Mutations in a minibinder against Campylobacter 6-carboxy-5,6,7,8-tetrahydropterin synthase

Target sequence: MIIGRIYDFEAAHIVRDCSTKRCKYSIHGHSYTLEARLSAKGLDKGGMIYDFGLMKREIKALIDSFDHSTIFYANDSDEYKNAIKTLSARWVQLPFNASCEQMARVFFALIDKILNQTIMKNGENGVFLKAITLKETARGWARFTRKDFESFERVRLDEIIFSQQVKAENGEILKKLLNKEKFTNPKEI

Starting binder sequence: GEELLEIFRSAVRRYNRKKRRVGLSPELSARLEEDVARMEAFLRREVAAAGPGDEAKLRRYVRLAIQVAYEQLKMLIARQERLRRQ

Predicted structure:
């Protein structure tokens, strides 16, 4: 039994070493659709895997940290990185190329950590993130699964760097993730 | 120097016409204006600090600033379209 919730955000990126000249040499934006799929060992007191309303809290706030940002690779040239950090008030630096696949992997790692650090209050039983699907265009998407998470090298949260403006907006969520602090669900939404 | 700043300003004027044509809300328009002001301040500082041989770097910065401004405009238009459907 699986539930999924969809989130939307806009972000710009450049993917170095891609096969197309346009993709490789210019920044461009996408309207992304993110689907988070959850499963569980059992149902909560309301007969749900996880209440959809609870997915509007820390998970949504985390996804919003990427909204309207410029996303770039930490090993890009110093000239490019320094310019982007000044030109864009909202940016995210990743430890690898910001491809759709790598972004899906990042979202999986972060959302999985939110769920693992969440104190649940309504009888939820073994709730886990099963997959992230990130849709970059109407025809193109990438999926990162629990199985992939167990086989791929771990994403280090301290290697994901957010601009000061993003930290001012969502820094409590980001700080709690880094410090392994708990999020507590309300008894009522 | 000043010629490069005018190239950026000209691009911004074109983007402002598009912003007006699509009816971007005052709140979203203000976000774009703030971003453009930051970009111009950056370009002005780089022009002021430039020495001989920096012309190619400055031109790259102007092109990048124009690209970032355009992508931010597109993202704000997309956000407004989502809000209008709600």
């Amino acid at each position: 039994m699986i539930i999924g919730r969809i989130y939307d955000f806009e972000a710009a990126h450049i993917v170095r070493d891609c096969s197309t000249k346009r993709c490789k040499y210019s920044i461009h934006g996408h309207s992304y659709t993110l689907e988070a799929r959850l499963s569980a060992k059992g149902l909560d007191k309301g007969g749900m895997i996880y209440d959809f309303g609870l997915m509007k809290r820390e998970i949504k706030a985390l996804i919003d940290s990427f909204d309207h940002s410029t996303i770039f690779y930490a090993n890009d040239s110093d000239e490019y990185k320094n310019a982007i950090k000044t030109l864009s008030a909202r940016w995210v630096q990743l430890p690898f190329n910001a491809s759709c696949e790598q972004m899906a992997r990042v979202f999986f790692a972060l959302i999985d950590k939110i769920l693992n650090q969440t104190i649940m209050k309504n009888g939820e039983n073994g709730v886990f993130l099963k997959a992230i699907t990130l849709k970059e265009t109407a025809r193109g998407w990438a999926r990162f699964t629990r199985k992939d998470f167990e086989s791929f090298e771990r994403v280090r949260l301290d290697e994901i760097i957010f601009s000061q403006q993003v930290k001012a907006e969502n820094g409590e969520i980001l700080k709690k993730l880094l410090n392994k602090e708990k999020f507590t669900n309300p008894k009522e939404i | 120097g000043e010629e490069l700043l005018e190239i950026f300003r000209s691009a911004v004027r074109r983007y402002n016409r598009k912003k007006r044509r699509v009816g971007l809300s005052p709140e979203l328009s203000a976000r774009l204006e703030e971003d453009v002001a930051r970009m111009e301040a950056f370009l002005r500082r780089e022009v002021a600090a430039a020495g001989p041989g920096d012309e190619a770097k400055l031109r790259r910065y102007v092109r990048l600033a124009i690209q970032v401004a355009y992508e931010q405009l597109k993202m704000l238009i997309a956000r407004q379209e989502r809000l209008r459907r709600q």

All structures and binding outcomes described here were predicted, and none was measured experimentally.

Round 1 combined Arg38Tyr in the binder's second helix with Arg79Thr in its third. Arg38 had rested on target Ala89, while Arg79 had formed a salt bridge with target Asp67 and touched His68. Under these mutations, predicted affinity fell sharply. Tyr38 spread over target Leu87, Ser88 and Ala89, and Thr79 hydrogen-bonded to target Glu10, but binder Met75 lost hold of target His68. Removing positive charge beside acidic residues may have contributed.

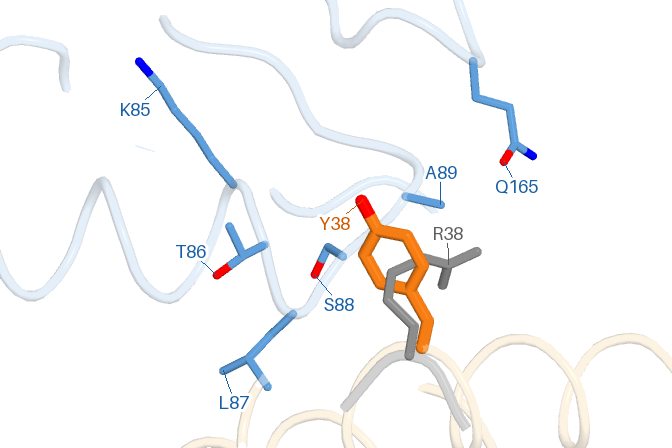
Arg38Tyr near target Leu87, Ser88 and Ala89, with the old side chain gray, the new one orange and target residues blue. These views use one predicted model apiece and draw its polar contacts as dashes; the text goes by what most predictions agree on, which may be fewer bonds.

Round 2 introduced Ala65Ile, Val68Arg and Arg79His. Ala65 had contacted target Leu87, Val68 had grazed the same area, and Arg79 had paired with target Asp67. The variant's predicted affinity came out far behind that of the parent sequence. No reliable pose emerged, so contacts could not explain the result.

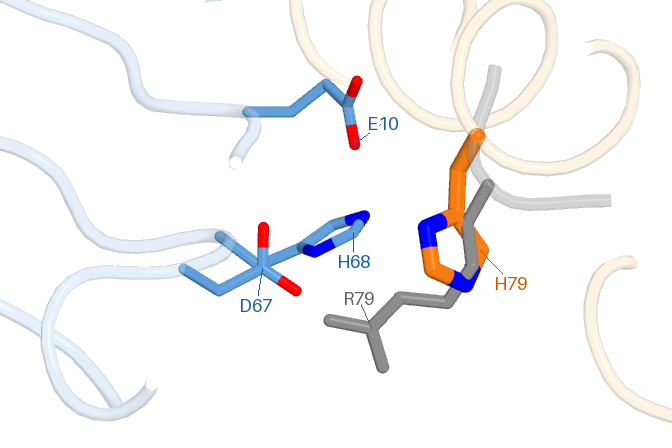
Arg79His with target Glu10, Asp67 and His68.

Round 3 paired Phe42Leu with Arg79His. Phe42 had covered Ala83, Thr86 and Leu87 on a target helix, and Arg79 had engaged target Asp67 and His68. When both were introduced, the modelled complex was much weaker. Leu42 reached only target Thr86, and His79, shorter than arginine and mostly neutral, kept target His68 without the salt bridge. Either loss could have mattered.

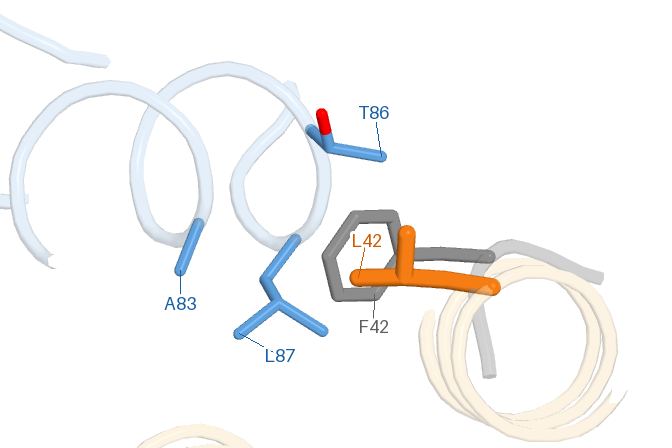
Phe42Leu beside target Ala83, Thr86 and Leu87.

Round 4 brought Lys18Arg, Met39Ile, Tyr61Leu and Arg79Lys. Lys18, in the first helix, had no lasting target contact; Met39 had touched target Leu87, Tyr61 target Glu79 and Ala83, and Arg79 target Asp67 and His68. The variant was predicted to associate more readily than the parent sequence and replaced it. Arg18 remained outside the interface, Ile39 kept target Leu87, and Leu61 made only light contact. Lys79 formed salt bridges with both Glu10 and Asp67 of the target, a plausible benefit, although no mutation was tested alone.

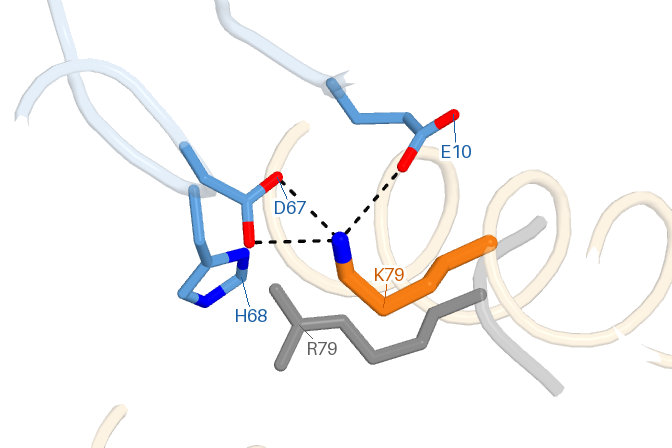
Arg79Lys with target Glu10, Asp67 and His68.

Round 5 tested Arg38Phe, Val68Ile and Gln72Trp. Arg38 had hydrogen-bonded to the backbone of target Thr86, Val68 had lain against target Leu87, and Gln72 against target His68. With these mutations, the binder was predicted to grip the target far less well. Phe38 covered target Leu87 to Ala89, Ile68 added target Ile27, and Trp72 added target Ser69. The extra packing perhaps could not offset the lost hydrogen bond and the separation of binder Met75 from target His68.

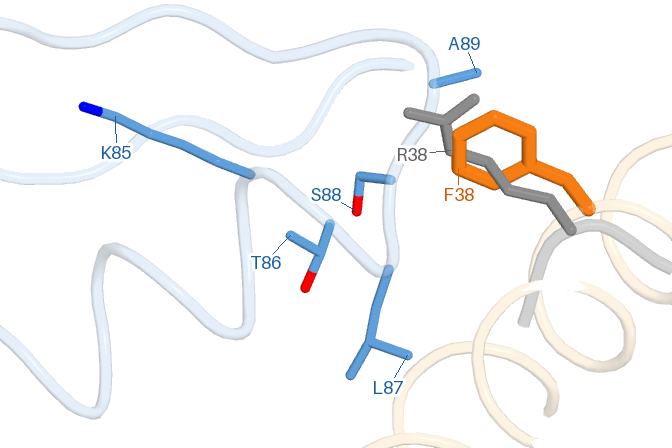
Arg38Phe along target Lys85 to Ala89.

Round 6 combined Arg38Phe, Glu71Val and Leu76Gln. Arg38 and Glu71 had hydrogen-bonded to the target backbone at Thr86 and Gly29, respectively, and Leu76 had touched target His68. Under these mutations, computed affinity dropped steeply. Gln76 gained a hydrogen bond to target His68, but Phe38 and Val71 offered only packing. Their nonpolar side chains could not satisfy backbone groups, which may explain the decline.

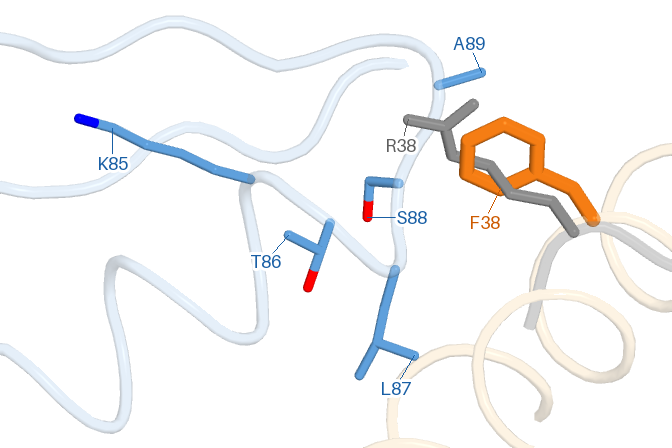
Arg38Phe near target Thr86, Leu87 and Ala89.

Round 7 introduced Glu71Asp and, at the binder's C-terminus, Gln86Arg. Glu71 had contacted target Ile27, His28 and Gly29, and Gln86 had hydrogen-bonded to target Asp8. Predicted affinity came out behind that of the parent sequence. Arg86 formed a salt bridge with target Asp8, but Asp71 retained only target Ile27. One methylene shorter than glutamate, it probably could not reach the Gly29 backbone.

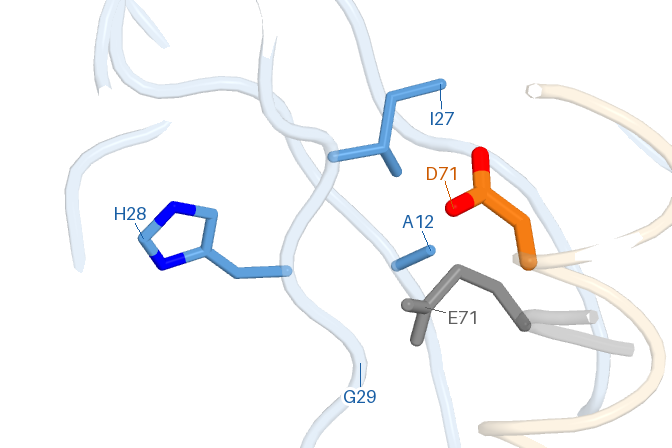
Glu71Asp with target Ala12, Ile27, His28 and Gly29.

Round 8 paired Arg45Asn with Gln72His. Arg45 had brushed target Thr86, and Gln72 had rested on target His68. When these were introduced, the predicted complex was weaker. Asn45 made no steady contact and His72 still touched target His68, small changes that did not clearly explain the outcome.

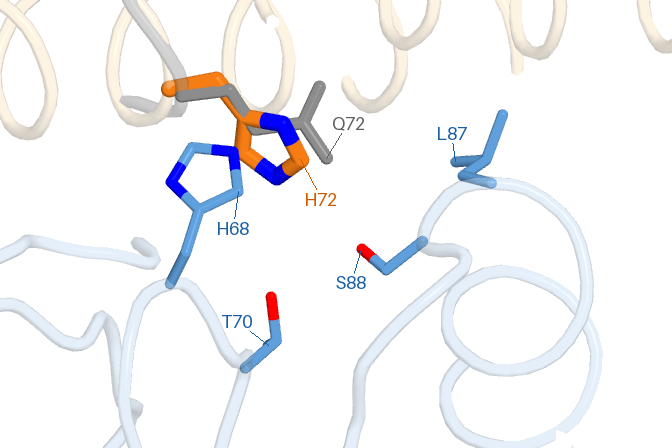
Gln72His near target His68, Thr70, Leu87 and Ser88.

Round 9 tested Leu43Val and Ala78Phe. Leu43 had no persistent target contact, and Ala78 had only skimmed target Glu10 and Ser31. This variant was expected to associate more readily and became the parent sequence. Val43 stayed off the interface, whereas Phe78 lay across Glu10, His30 and Ser31 on the target's strands. The ring may have covered surface beyond alanine's reach, although its effect was not isolated.

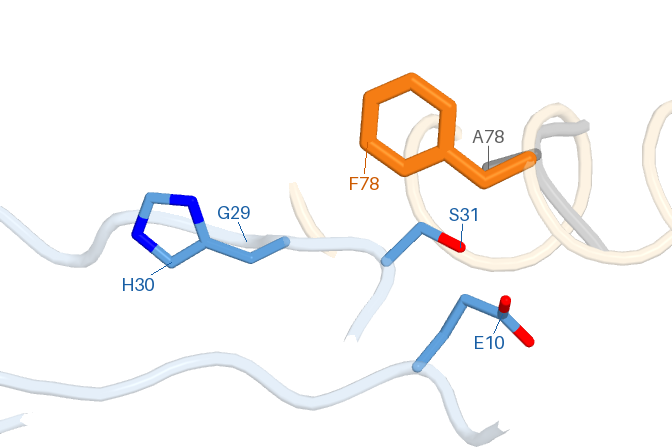
Ala78Phe with target Glu10, Gly29, His30 and Ser31.

Round 10 combined Val68Thr and Arg82Glu. Val68 had packed against target Leu87, while Arg82 had touched target Asp8 and formed a salt bridge with Glu10. With these mutations, the binder's predicted grip worsened. The more polar Thr68 made only glancing contacts, and Glu82 placed a negative charge beside both target carboxylates, probably turning attraction into repulsion.

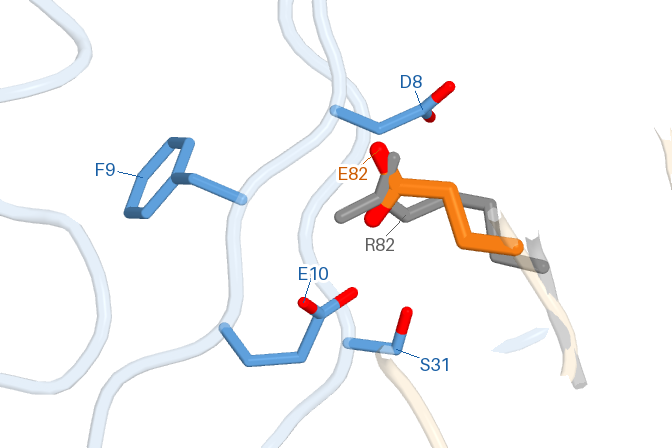
Arg82Glu beside target Asp8 and Glu10.

Round 11 brought Asp35Ser, Phe42Met, Arg60Met and Gln72Glu. Asp35 had hydrogen-bonded to target His68, which Gln72 also touched; Phe42 had covered target Ala83, Thr86 and Leu87; and Arg60 had formed a salt bridge with target Glu79. Under these mutations, modelled affinity moved far downward. Ser35 lost contact, Glu72 scarcely reached target His68, Met42 kept only target Thr86, and uncharged Met60 merely leaned on target Glu79. The cost may have been spread among these losses.

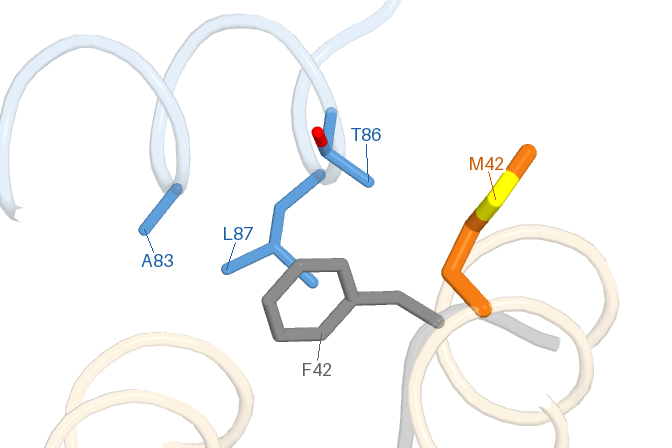
Phe42Met beside target Ala83, Thr86 and Leu87.

Round 12 introduced Ile39Phe and Lys74His. Ile39 had sat against target Leu87, and Lys74 had grazed target Gly29. Computed affinity came out far behind that of the parent sequence. His74 made no lasting contact. Phe39 still touched target Leu87, but binder Leu64 lost target Ile84 and Leu87, and binder Arg38 lost its backbone hydrogen bond, suggesting that the ring crowded this patch.

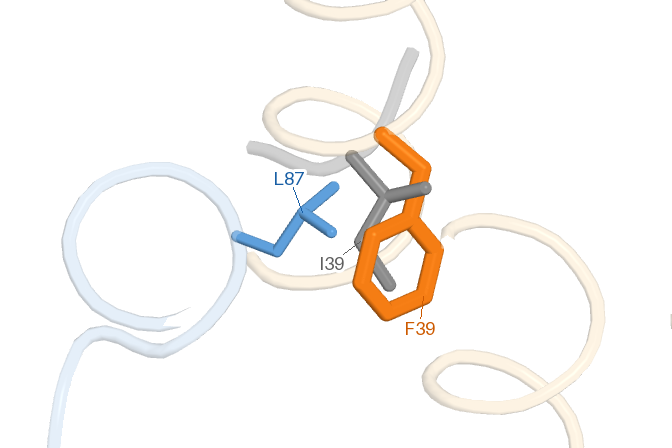
Ile39Phe beside target Leu87.

Round 13 paired Ala65Tyr with Lys79Asn. Ala65 had touched target Leu87, and Lys79 had bridged target Glu10 and Asp67. When both were introduced, the predicted complex was much weaker. It could not be placed with confidence, so crowding by tyrosine and loss of charge remained conjectures.

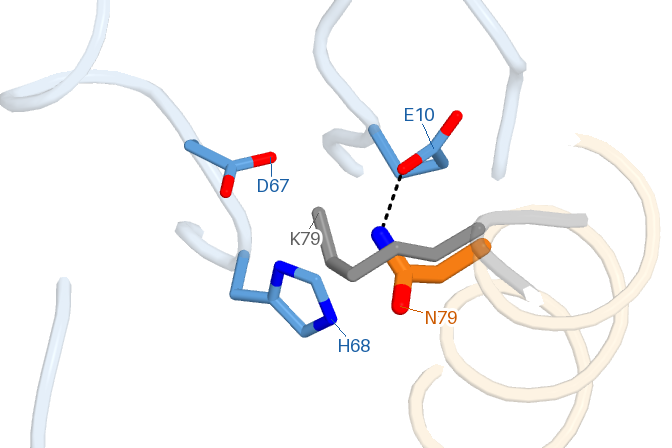
Lys79Asn with target Glu10, Asp67 and His68.

Round 14 tested Arg60Leu, Glu71Asp and Lys79Ser. Arg60 had paired with target Glu79, Glu71 with the target Gly29 backbone, and Lys79 with target Glu10 and Asp67. The variant was predicted to associate far less readily than the parent sequence. No dependable pose was obtained, possibly because polar anchors were altered all along the third helix.

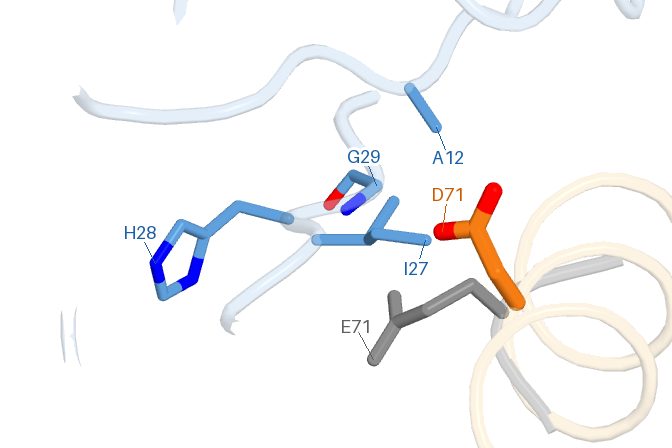
Glu71Asp with target Ala12, Ile27, His28 and Gly29.

Round 15 combined Arg31Gln, Ile39Gln and Phe78Ala. Arg31 had formed a salt bridge with target Asp67, Ile39 had touched target Leu87, and Phe78 had covered target Glu10, His30 and Ser31. With these mutations, the predicted grip was about the same, and the parent sequence was retained. Gln31 touched target His68 without a salt bridge, Gln39 kept target Leu87, and Ala78 kept only target Glu10. A new hydrogen bond from binder Gln72 to target Ser88 may have compensated, or the ring may have mattered less than round 9 suggested.

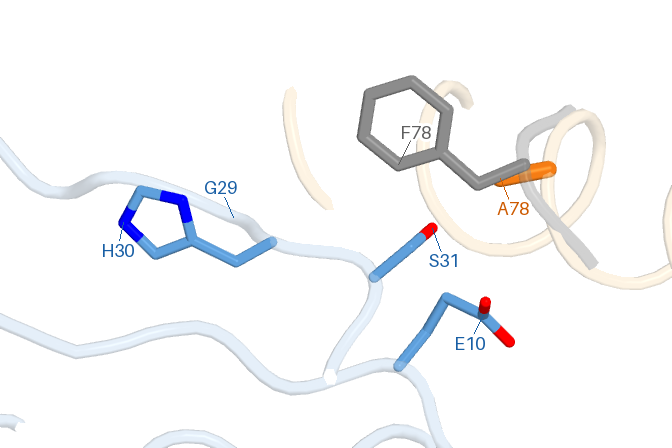
Phe78Ala with target Glu10, Gly29, His30 and Ser31.

Round 16 introduced Phe42Val and Leu61Arg. Phe42 had spanned target Ala83, Thr86 and Leu87, and Leu61 had touched target Glu79. Under these mutations, predicted affinity hardly moved, and neither was kept. Val42 reached only target Leu87, but Arg61 contacted target Ala83 and hydrogen-bonded to target Asn82 and Thr86, perhaps making up for the missing ring.

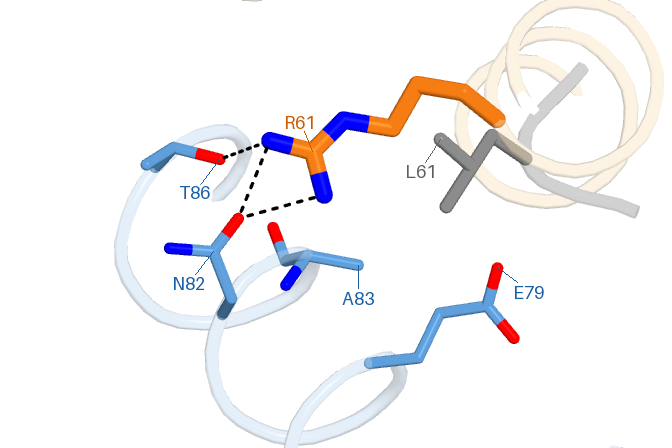
Leu61Arg with target Glu79, Asn82, Ala83 and Thr86.

Round 17 brought Arg31Gln, Glu71Gln and Gln72Lys. Arg31 had paired with target Asp67, Glu71 had hydrogen-bonded to the target Gly29 backbone, and Gln72 had rested on target His68. Predicted affinity came out ahead of that of the parent sequence, and the mutations were kept. Gln31 touched target His68. Gln71, whose amide can both donate and accept hydrogen bonds, engaged the target backbone at Ile27 and Gly29, while Lys72 hydrogen-bonded to target Ser88 and the His68 backbone. These bonds probably outweighed the salt bridges lost at binder positions 31 and 79.

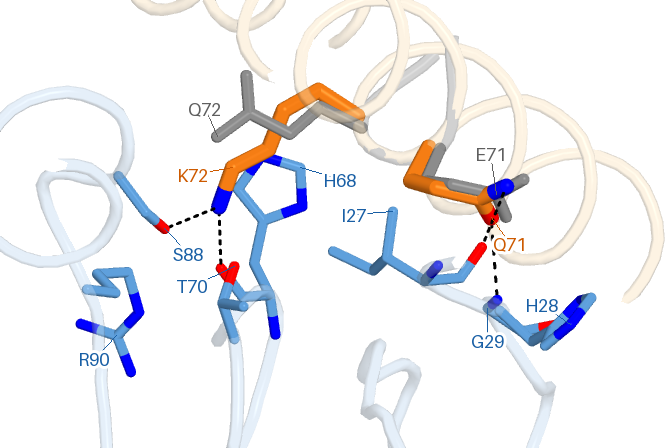
Glu71Gln and Gln72Lys with target Ile27, His28, Gly29, His68 and Ser88.

The best design carried the mutations of rounds 4, 9 and 17 and was predicted to bind far better than the starting binder.

Final binder sequence: GEELLEIFRSAVRRYNRRKRRVGLSPELSAQLEEDVARIEAFVRREVAAAGPGDEAKLRRLVRLAIQVAYQKLKMLIFKQERLRRQ

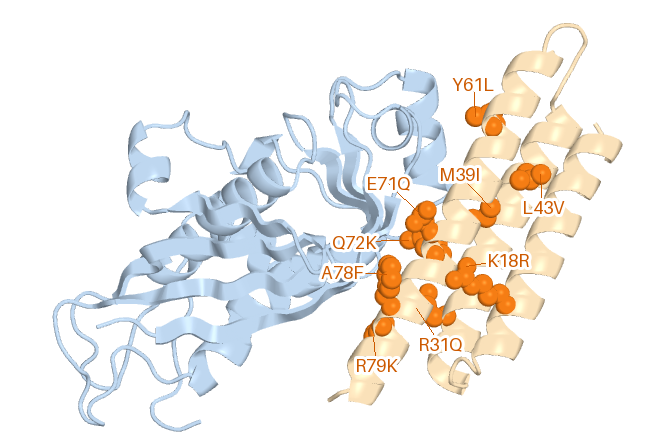
The final complex, with the target pale blue, the binder pale orange and side chains differing from the start as orange spheres.

Overall, the predictions favored nonpolar packing around target Leu87, supplied by binder Ile39, Phe42, Leu64 and Val68, and across the target's strands, supplied by Met75 and Phe78. Leu64 and Met75 were never varied, and the rings at 42 and 78 could be replaced when accompanied by other mutations. Long polar side chains were favored for reaching the target backbone, as with binder Arg38, Gln71 and Lys72, while binder Asp35 hydrogen-bonded to target His68. Positive charge was favored facing the target's acidic residues: binder Arg60 opposite Glu79, Arg82 opposite Asp8 and Glu10, and lysine or arginine at binder position 79, although Lys79 formed no salt bridge in the final model.

The predictions disfavored variants with aromatic residues at binder positions 38 or 39, larger residues at 65, shorter ones at 71, largely uncharged ones at 60 or 79, or an acid at 82. Because every round changed several residues, these preferences remained inferences from combinations.